Side-chain edits in an antibody Fv directed at ribosomal protein eL24

An arginine stands in the helical part of the target site, among lysines, a glutamate and several hydrophobic side chains. The target is large ribosomal subunit protein eL24 from Methanopyrus kandleri.

Target sequence: MPDVRRCDFCGRIIEPGTGKMFVKNDGTILWFCSSKCERNMLKLGRDPKKVRWTEKHREFMAEQRGEL

Starting antibody Fv: VH: QVQLVESGGGVVRPGRSLRLSCAASGFTFSSYDMNWVRQAPGKGLEWVAYIAYSGDLKYYRDSVKGRFTISRDDSKNTLYLQMNSLRTEDTAVYYCARETYLLFGLGFLVYMIDVWGLGTTVTVSS VL: DIVMTQSPLSLSVTPGEPASISCRSSQSLVNGYGKNLLDWYLQKPGHSPQLLIYLVSNRVSGVPDRFSGSGSGTEYTLKISRVEAEDVGVYYCMQGLALQLTFGQGTKLEIK

The two are predicted to dock like this:
């Protein structure tokens, strides 16, 4: 079965044949849907749950309200 | 060996348009984020616009939003700045600038503007 | 926008003497990894700017060790231990934390 990849910063689905890959020193692979997500994580070190336009923020807020 | 050369500057009246080009050589252009930075006569440096290496992310200084468009053509190793509705305060030398990164461990990248072009002069006057 | 304020704006130094340039930001330049996103540039007369120091204190290859950078948070300093004639130009600090990059006003260094 093909794997569905999600952006490691925003949580959106990455369409097959697209996206950006970064490999950590320990072999962990990060996938980003866009340069915006890449820079937010790798340059700025921002917490996705605190960034309003990410799916991870929406999921976090839904969990806090008991909607998930 | 790494080189950025701007062109397309000139003298124009307010309200007109210009398109700046920046020819890149000596490196893999498609792998680098790019910026435009300007310098008014006798003044300091002022960042203008940014484009990611993939072209999917662009940022502009507030004073040029809606008037300027940054773009890139990786097949021609060329960065562009389309400048519409030019104003006298847009008078400056415009520099093309390459942004690179360094790996400080696998979880952190340091970004910096490491190569600057020669500049092209834009004069907007009545 | 993050405002970057340099002082002094002009500096005249006798060759061999030290020079110090301050840069203050309107807010902290620390990112989520604890790194201060502050760089220094030199624009020599008649030339394009060139990167001098990145991430506060890291000299670019070819930059003499008489140049040093320090600081954190909102206050940063570039020091030249012994000024030489080739050091003449305008020095700029730049913050990389905000999406919209900003430079200080510049500090013109001249030889007395």
């Amino acid at each position: 079965m093909p794997d569905v990849r999600r952006c490691d910063f925003c949580g959106r689905i990455i369409e097959p044949g697209t996206g950006k890959m970064f490999v950590k020193n320990d072999g962990t692979i990060l996938w980003f849907c866009s340069s915006k997500c890449e820079r937010n994580m790798l340059k700025l070190g921002r917490d996705p749950k605190k960034v309003r336009w990410t799916e991870k923020h929406r999921e976090f807020m839904a969990e806090q309200r008991g909607e998930l | 060996q790494v080189q950025l050369v701007e062109s397309g500057g000139g003298v124009v009246r307010p309200g007109r348009s210009l398109r700046l080009s920046c020819a890149a050589s000596g490196f893999t252009f498609s792998s680098y984020d790019m910026n435009w930075v300007r310098q008014a006569p006798g003044k300091g440096l002022e960042w203008v616009a940014y484009i990611a290496y993939s072209g999917d992310l662009k940022y502009y200084r507030d004073s040029v939003k809606g008037r300027f468009t940054i773009s890139r053509d990786d097949s021609k190793n060329t960065l562009y700045l389309q400048m519409n509705s030019l104003r006298t305060e847009d008078t400056a030398v415009y520099y093309c600038a390459r942004e690179t990164y360094l790996l400080f461990g696998l979880g952190f990248l340091v970004y910096m503007i490491d190569v600057w072009g020669l500049g092209t002069t834009v004069t907007v006057s009545s | 926008d993050i405002v970057m304020t340099q002082s002094p704006l002009s500096l005249s130094v006798t060759p061999g003497e030290p020079a110090s340039i301050s840069c203050r930001s309107s807010q902290s330049l620390v990112n989520g990894y604890g790194k201060n996103l502050l760089d220094w540039y030199l624009q020599k007369p008649g030339h394009s700017p060139q990167l001098l120091i990145y991430l506060v204190s890291n000299r670019v290859s070819g930059v003499p060790d008489r140049f040093s950078g320090s600081g954190s948070g909102t206050e940063y300093t570039l020091k030249i231990s012994r000024v030489e004639a080739e050091d003449v130009g305008v020095y700029y600090c730049m913050q990389g934390l905000a999406l919209q990059l900003t430079f200080g006003q510049g500090t013109k260094l001249e030889i007395k």

All structures and changes in binding described here come from computation, not experiment. Residues are numbered sequentially along each chain, not by an antibody scheme. Each variant is made from and compared with the baseline, the best design so far. This is initially the starting Fv, which has no reliably modelled position on the target.

Light-chain N31H, Y33F and K35H, together in CDR-L1, are computed to be neutral. The Fv still cannot be placed with confidence, so no contacts can be assigned.

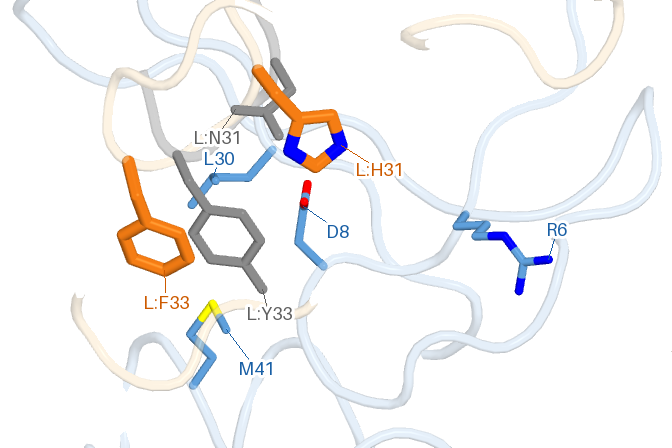
Light-chain Y33F and N31H near target R6, D8, L30 and M41, with the old binder laid onto the new pose, old side chains gray, new ones orange and target residues blue. Each close-up shows one of several predicted models, with close polar atoms joined by dashes; the text follows the consensus of the predictions, so the two can differ.

Heavy-chain D56R makes no computed difference. Reversing this CDR-H2 charge leaves the binding mode unresolved.

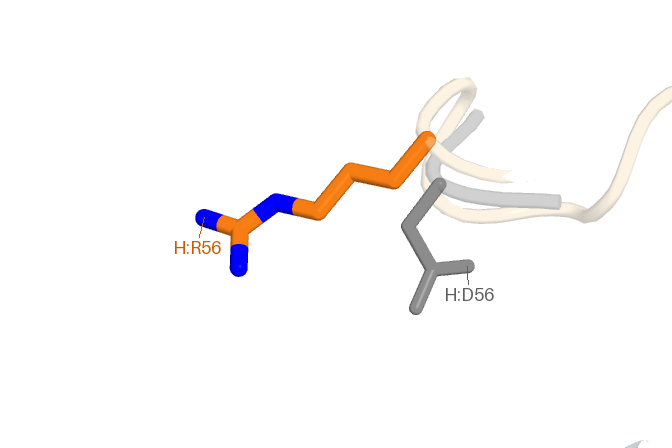
Heavy-chain D56R, with the old binder overlaid on the new pose and no target residue close enough to draw.

Light-chain Y33N is also computed to be neutral. A small amide defines the interface no better than the aromatic ring does.

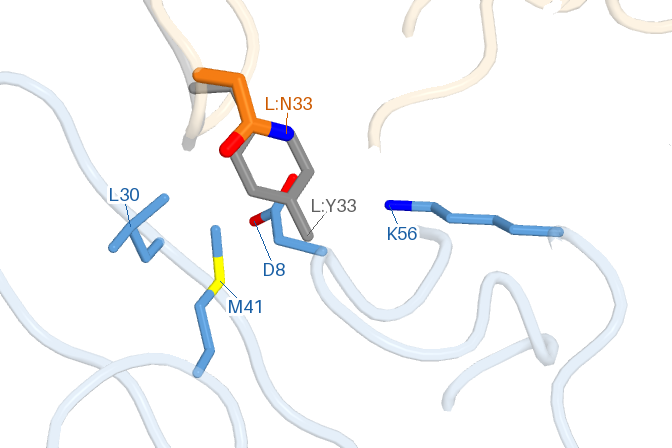
Overlay for light-chain Y33N, with target D8, L30, M41 and K56.

Combining heavy-chain L57N, L106S and D114Y leaves predicted binding equally poor. CDR-H2 and CDR-H3 each trade a leucine for a polar residue, and CDR-H3 loses a charge, but no dependable pose emerges.

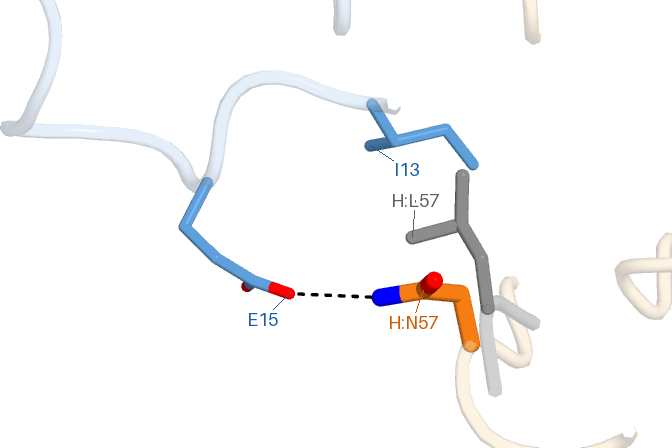
Overlay for heavy-chain L57N, with target I13 and E15.

For heavy-chain D33E in CDR-H1, with A52Q and Y59T in CDR-H2, the computed effect is neutral. The complex remains too uncertain to interpret.

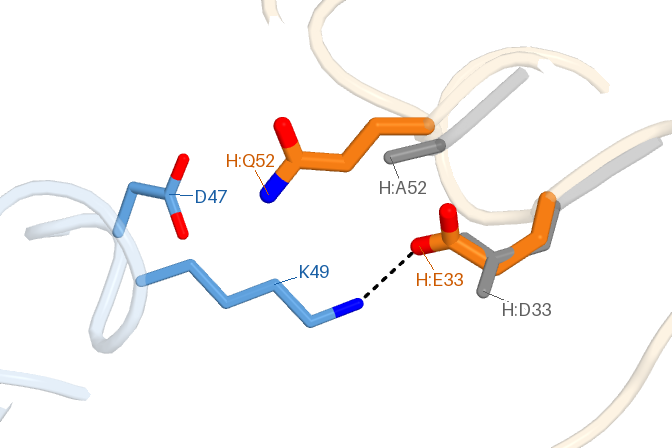
Overlay for heavy-chain D33E and A52Q, with target D47 and K49.

Light-chain G32H brings no computed gain or loss. Adding a side chain here in CDR-L1 does not settle the pose, and the starting Fv remains the baseline.

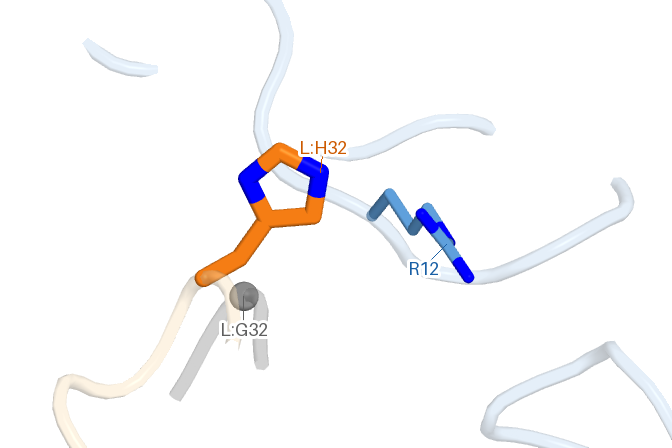
Overlay for light-chain G32H, with target R12.

Light-chain L99D, in CDR-L3, is computed to be strongly favorable and enters the baseline. The Fv now adopts a defined pose, yet the aspartate makes no consistent target contact, so direct interactions do not explain the gain. A negative charge may suit this lysine- and arginine-rich site, or the loop may sit differently without the leucine.

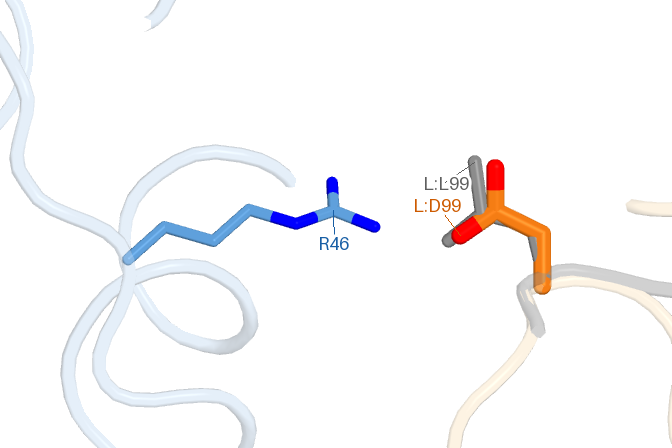
Light-chain L99D, with target R46.

Heavy-chain L109G, in CDR-H3, is computed to be roughly neutral. The leucine rests against target F22 and L42 and shares a backbone hydrogen bond with L42, whereas glycine only grazes L42. New contacts elsewhere may compensate: heavy-chain E99 forms a salt bridge with target K43, and heavy-chain Y53 and Y101 meet target E38 and F22, respectively. The baseline keeps leucine.

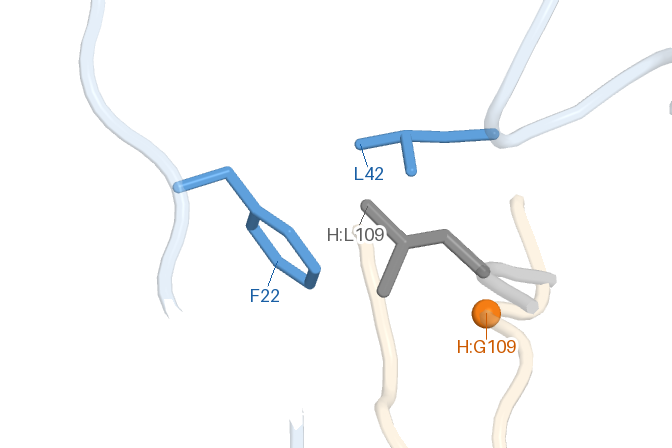
Heavy-chain L109G, with target F22 and L42.

Heavy-chain D33E alone changes predicted binding little and is not retained. Both acids form a salt bridge with target R39, suggesting that this pairing tolerates an extra methylene.

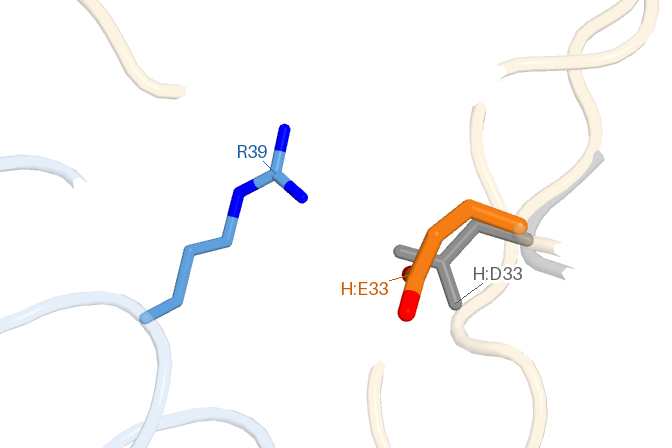
Heavy-chain D33E, with target R39.

The computed effect of heavy-chain Y50Q, in CDR-H2, is close to neutral. Glutamine preserves the hydrogen bond to target R39 but not the ring's packing, a role that heavy-chain Y59 appears to take over. Heavy-chain E99 loses its salt bridge to R39, while heavy-chain Y53 gives up a hydrogen bond to target K20 and gains contact with target E38. The baseline is unchanged.

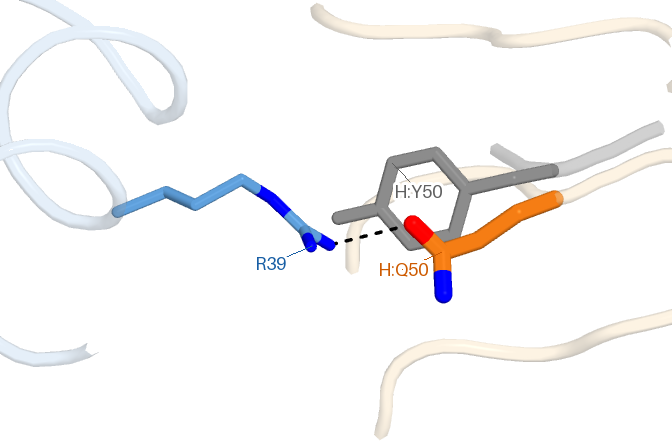
Heavy-chain Y50Q, with target R39.

Heavy-chain L109R is computed to be favorable and is carried forward. Arginine keeps the leucine's contacts with target F22 and L42, including the backbone hydrogen bond, and adds a salt bridge to target E38. Heavy-chain L103 also comes to rest on F22. The benefit plausibly arises because arginine's aliphatic stem stands in for leucine while its charged tip reaches an acid beside the hydrophobic patch.

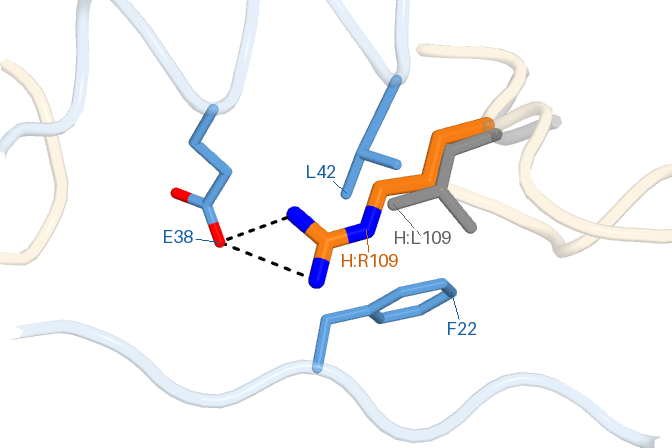
Heavy-chain L109R, with target F22, E38 and L42.

Light-chain Y33M is computed to be unfavorable and is set aside. Methionine still lies against target G45 but, lacking a hydroxyl, cannot reproduce tyrosine's hydrogen bond to the target M41 backbone. That loss probably contributes, although heavy-chain Y53 also loses a hydrogen bond to target E38, and heavy-chain L106 no longer fits against target N25 and D26.

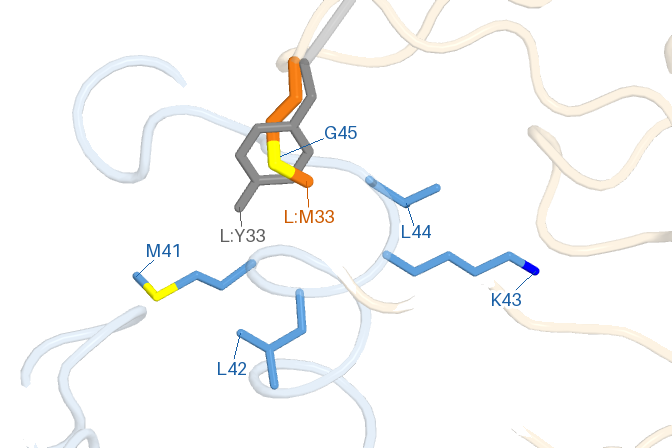
Light-chain Y33M, with target M41 through G45.

For light-chain N31I, the computed outcome is strongly unfavorable. Asparagine hydrogen-bonds to the target K43 backbone and contacts target L44; with isoleucine, the whole Fv loses its reliable placement. A branched hydrocarbon cannot make that bond, which suggests that the amide helps anchor CDR-L1. Asparagine stays.

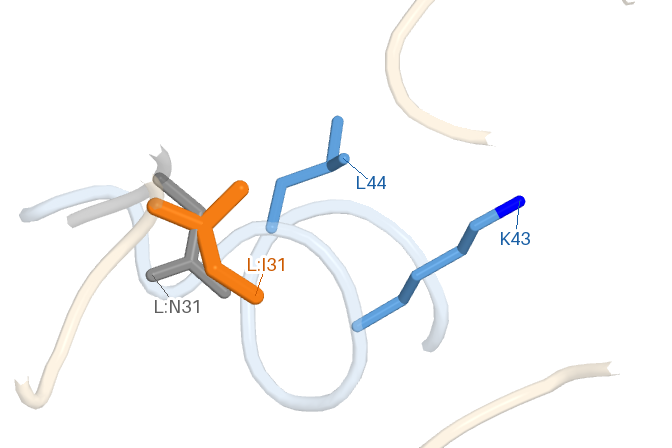
Light-chain N31I, with target K43 and L44.

Together, heavy-chain L106W, F108W and R109F are computed to be strongly unfavorable, and none is kept. At position 106, leucine's packing against target N25 and D26 gives way to a glancing contact with target K24. Position 108 only skims target L42 and K43 with either ring. Phenylalanine at 109 retains the contacts with target F22 and L42 but forfeits the E38 salt bridge. Heavy-chain E99, Y101 and L103 gain contacts, while CDR-H2 loses some with target K20 and S35. Both added bulk and lost charge may matter, but this variant cannot separate them.

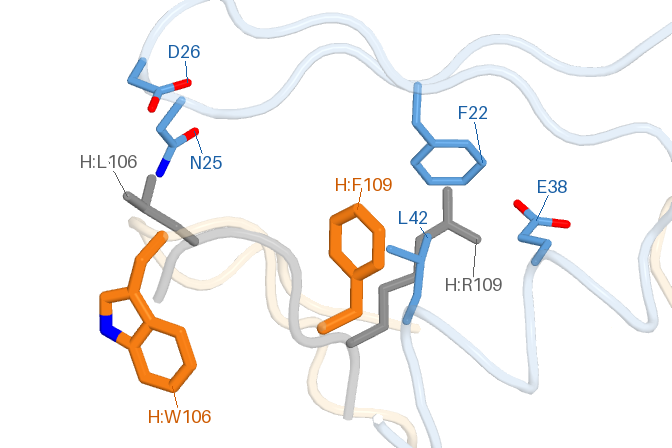
Heavy-chain R109F and L106W, with target F22, N25, D26, E38 and L42.

Heavy-chain Y53D, L106P and G107I are jointly computed to be favorable, and all enter the baseline. Tyrosine at 53 packs against and hydrogen-bonds to target K20 and E38; aspartate instead forms a salt bridge with K20, although it lies near the like charge of E38. Proline at 106 gives up packing against target N25 and D26 and makes only faint contacts. Isoleucine at 107 nestles against target K24, M41 and L42, which glycine scarcely reaches. Heavy-chain F108 gains packing against target K43, while heavy-chain R109 leaves target F22. The new salt bridge and hydrophobic coverage may outweigh the losses, but no single edit can be credited.

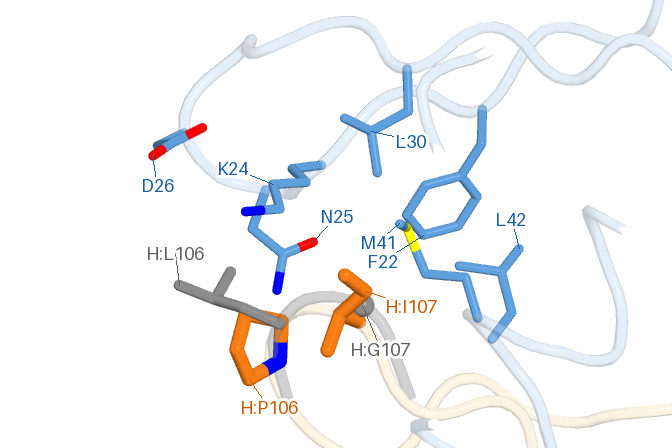
Heavy-chain G107I and L106P, with target F22, K24, N25, D26, M41 and L42.

With light-chain L37D, the computed change is unfavorable, so the baseline stands. This CDR-L1 leucine lies against target K43, whereas aspartate hardly reaches it and forms no salt bridge. Light-chain N31 also loses its hold on target K43 and L44, and heavy-chain I107 leaves target M41, although light-chain Y33 gains contact with L44. From this position, the lysine seems to offer a hydrocarbon surface more than an accessible charge.

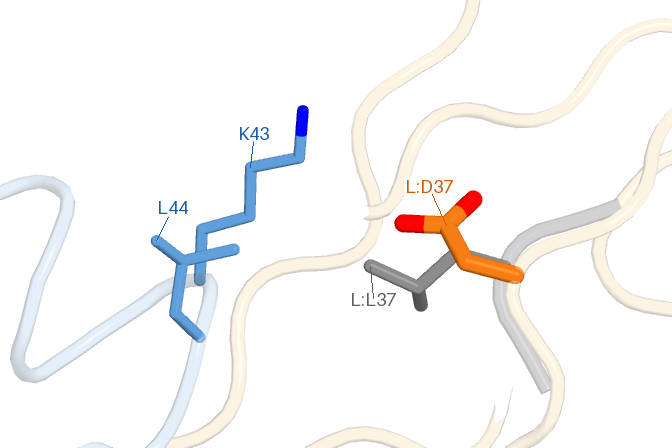
Light-chain L37D, with target K43 and L44.

Heavy-chain D56H is computed to be unfavorable and is not adopted. Aspartate sits against target S35 and hydrogen-bonds to both its backbone and its side chain, while histidine maintains no target contact. A compact carboxylate probably fits these closely spaced donors better than an imidazole ring.

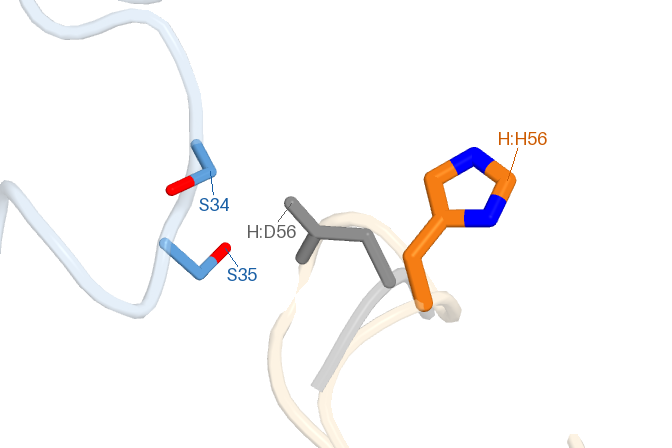
Heavy-chain D56H, with target S34 and S35.

The best design overall carries light-chain L99D and heavy-chain Y53D, L106P, G107I and L109R. Its predicted binding is far more favorable than that of the starting Fv, and its interface is confidently modelled.

Final Fv: VH: QVQLVESGGGVVRPGRSLRLSCAASGFTFSSYDMNWVRQAPGKGLEWVAYIADSGDLKYYRDSVKGRFTISRDDSKNTLYLQMNSLRTEDTAVYYCARETYLLFGPIFRVYMIDVWGLGTTVTVSS VL: DIVMTQSPLSLSVTPGEPASISCRSSQSLVNGYGKNLLDWYLQKPGHSPQLLIYLVSNRVSGVPDRFSGSGSGTEYTLKISRVEAEDVGVYYCMQGLADQLTFGQGTKLEIK

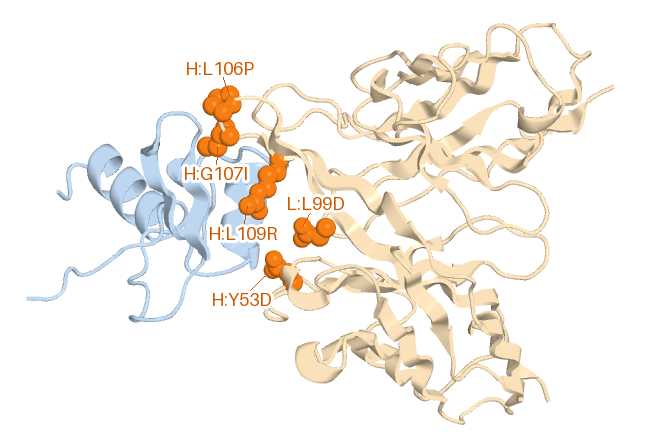
The final complex, with the target pale blue, the binder pale orange and side chains that differ from the start as orange spheres.

The predictions favor a binder that surrounds the target's hydrophobic patch with well-placed charges. Acids at heavy-chain 33 and 99 pair with target R39, an acid at heavy-chain 53 meets target K20, and arginine at heavy-chain 109 reaches target E38 while covering L42. Hydrophobic residues at heavy-chain 103, 107 and 108 cover target F22, M41, L42 and K43. Hydrogen bonds to the target backbone favor asparagine at light-chain 31, tyrosine at light-chain 33 and aspartate at heavy-chain 56. Aspartate is strongly preferred to leucine at light-chain 99 despite having no steady partner, while heavy-chain 33 tolerates glutamate and heavy-chain 50 glutamine. The predictions argue against removing the hydrogen bonds to the target backbone, replacing light-chain L37 with an acid merely because a lysine is near, and loading CDR-H3 with larger aromatic rings at the expense of its arginine.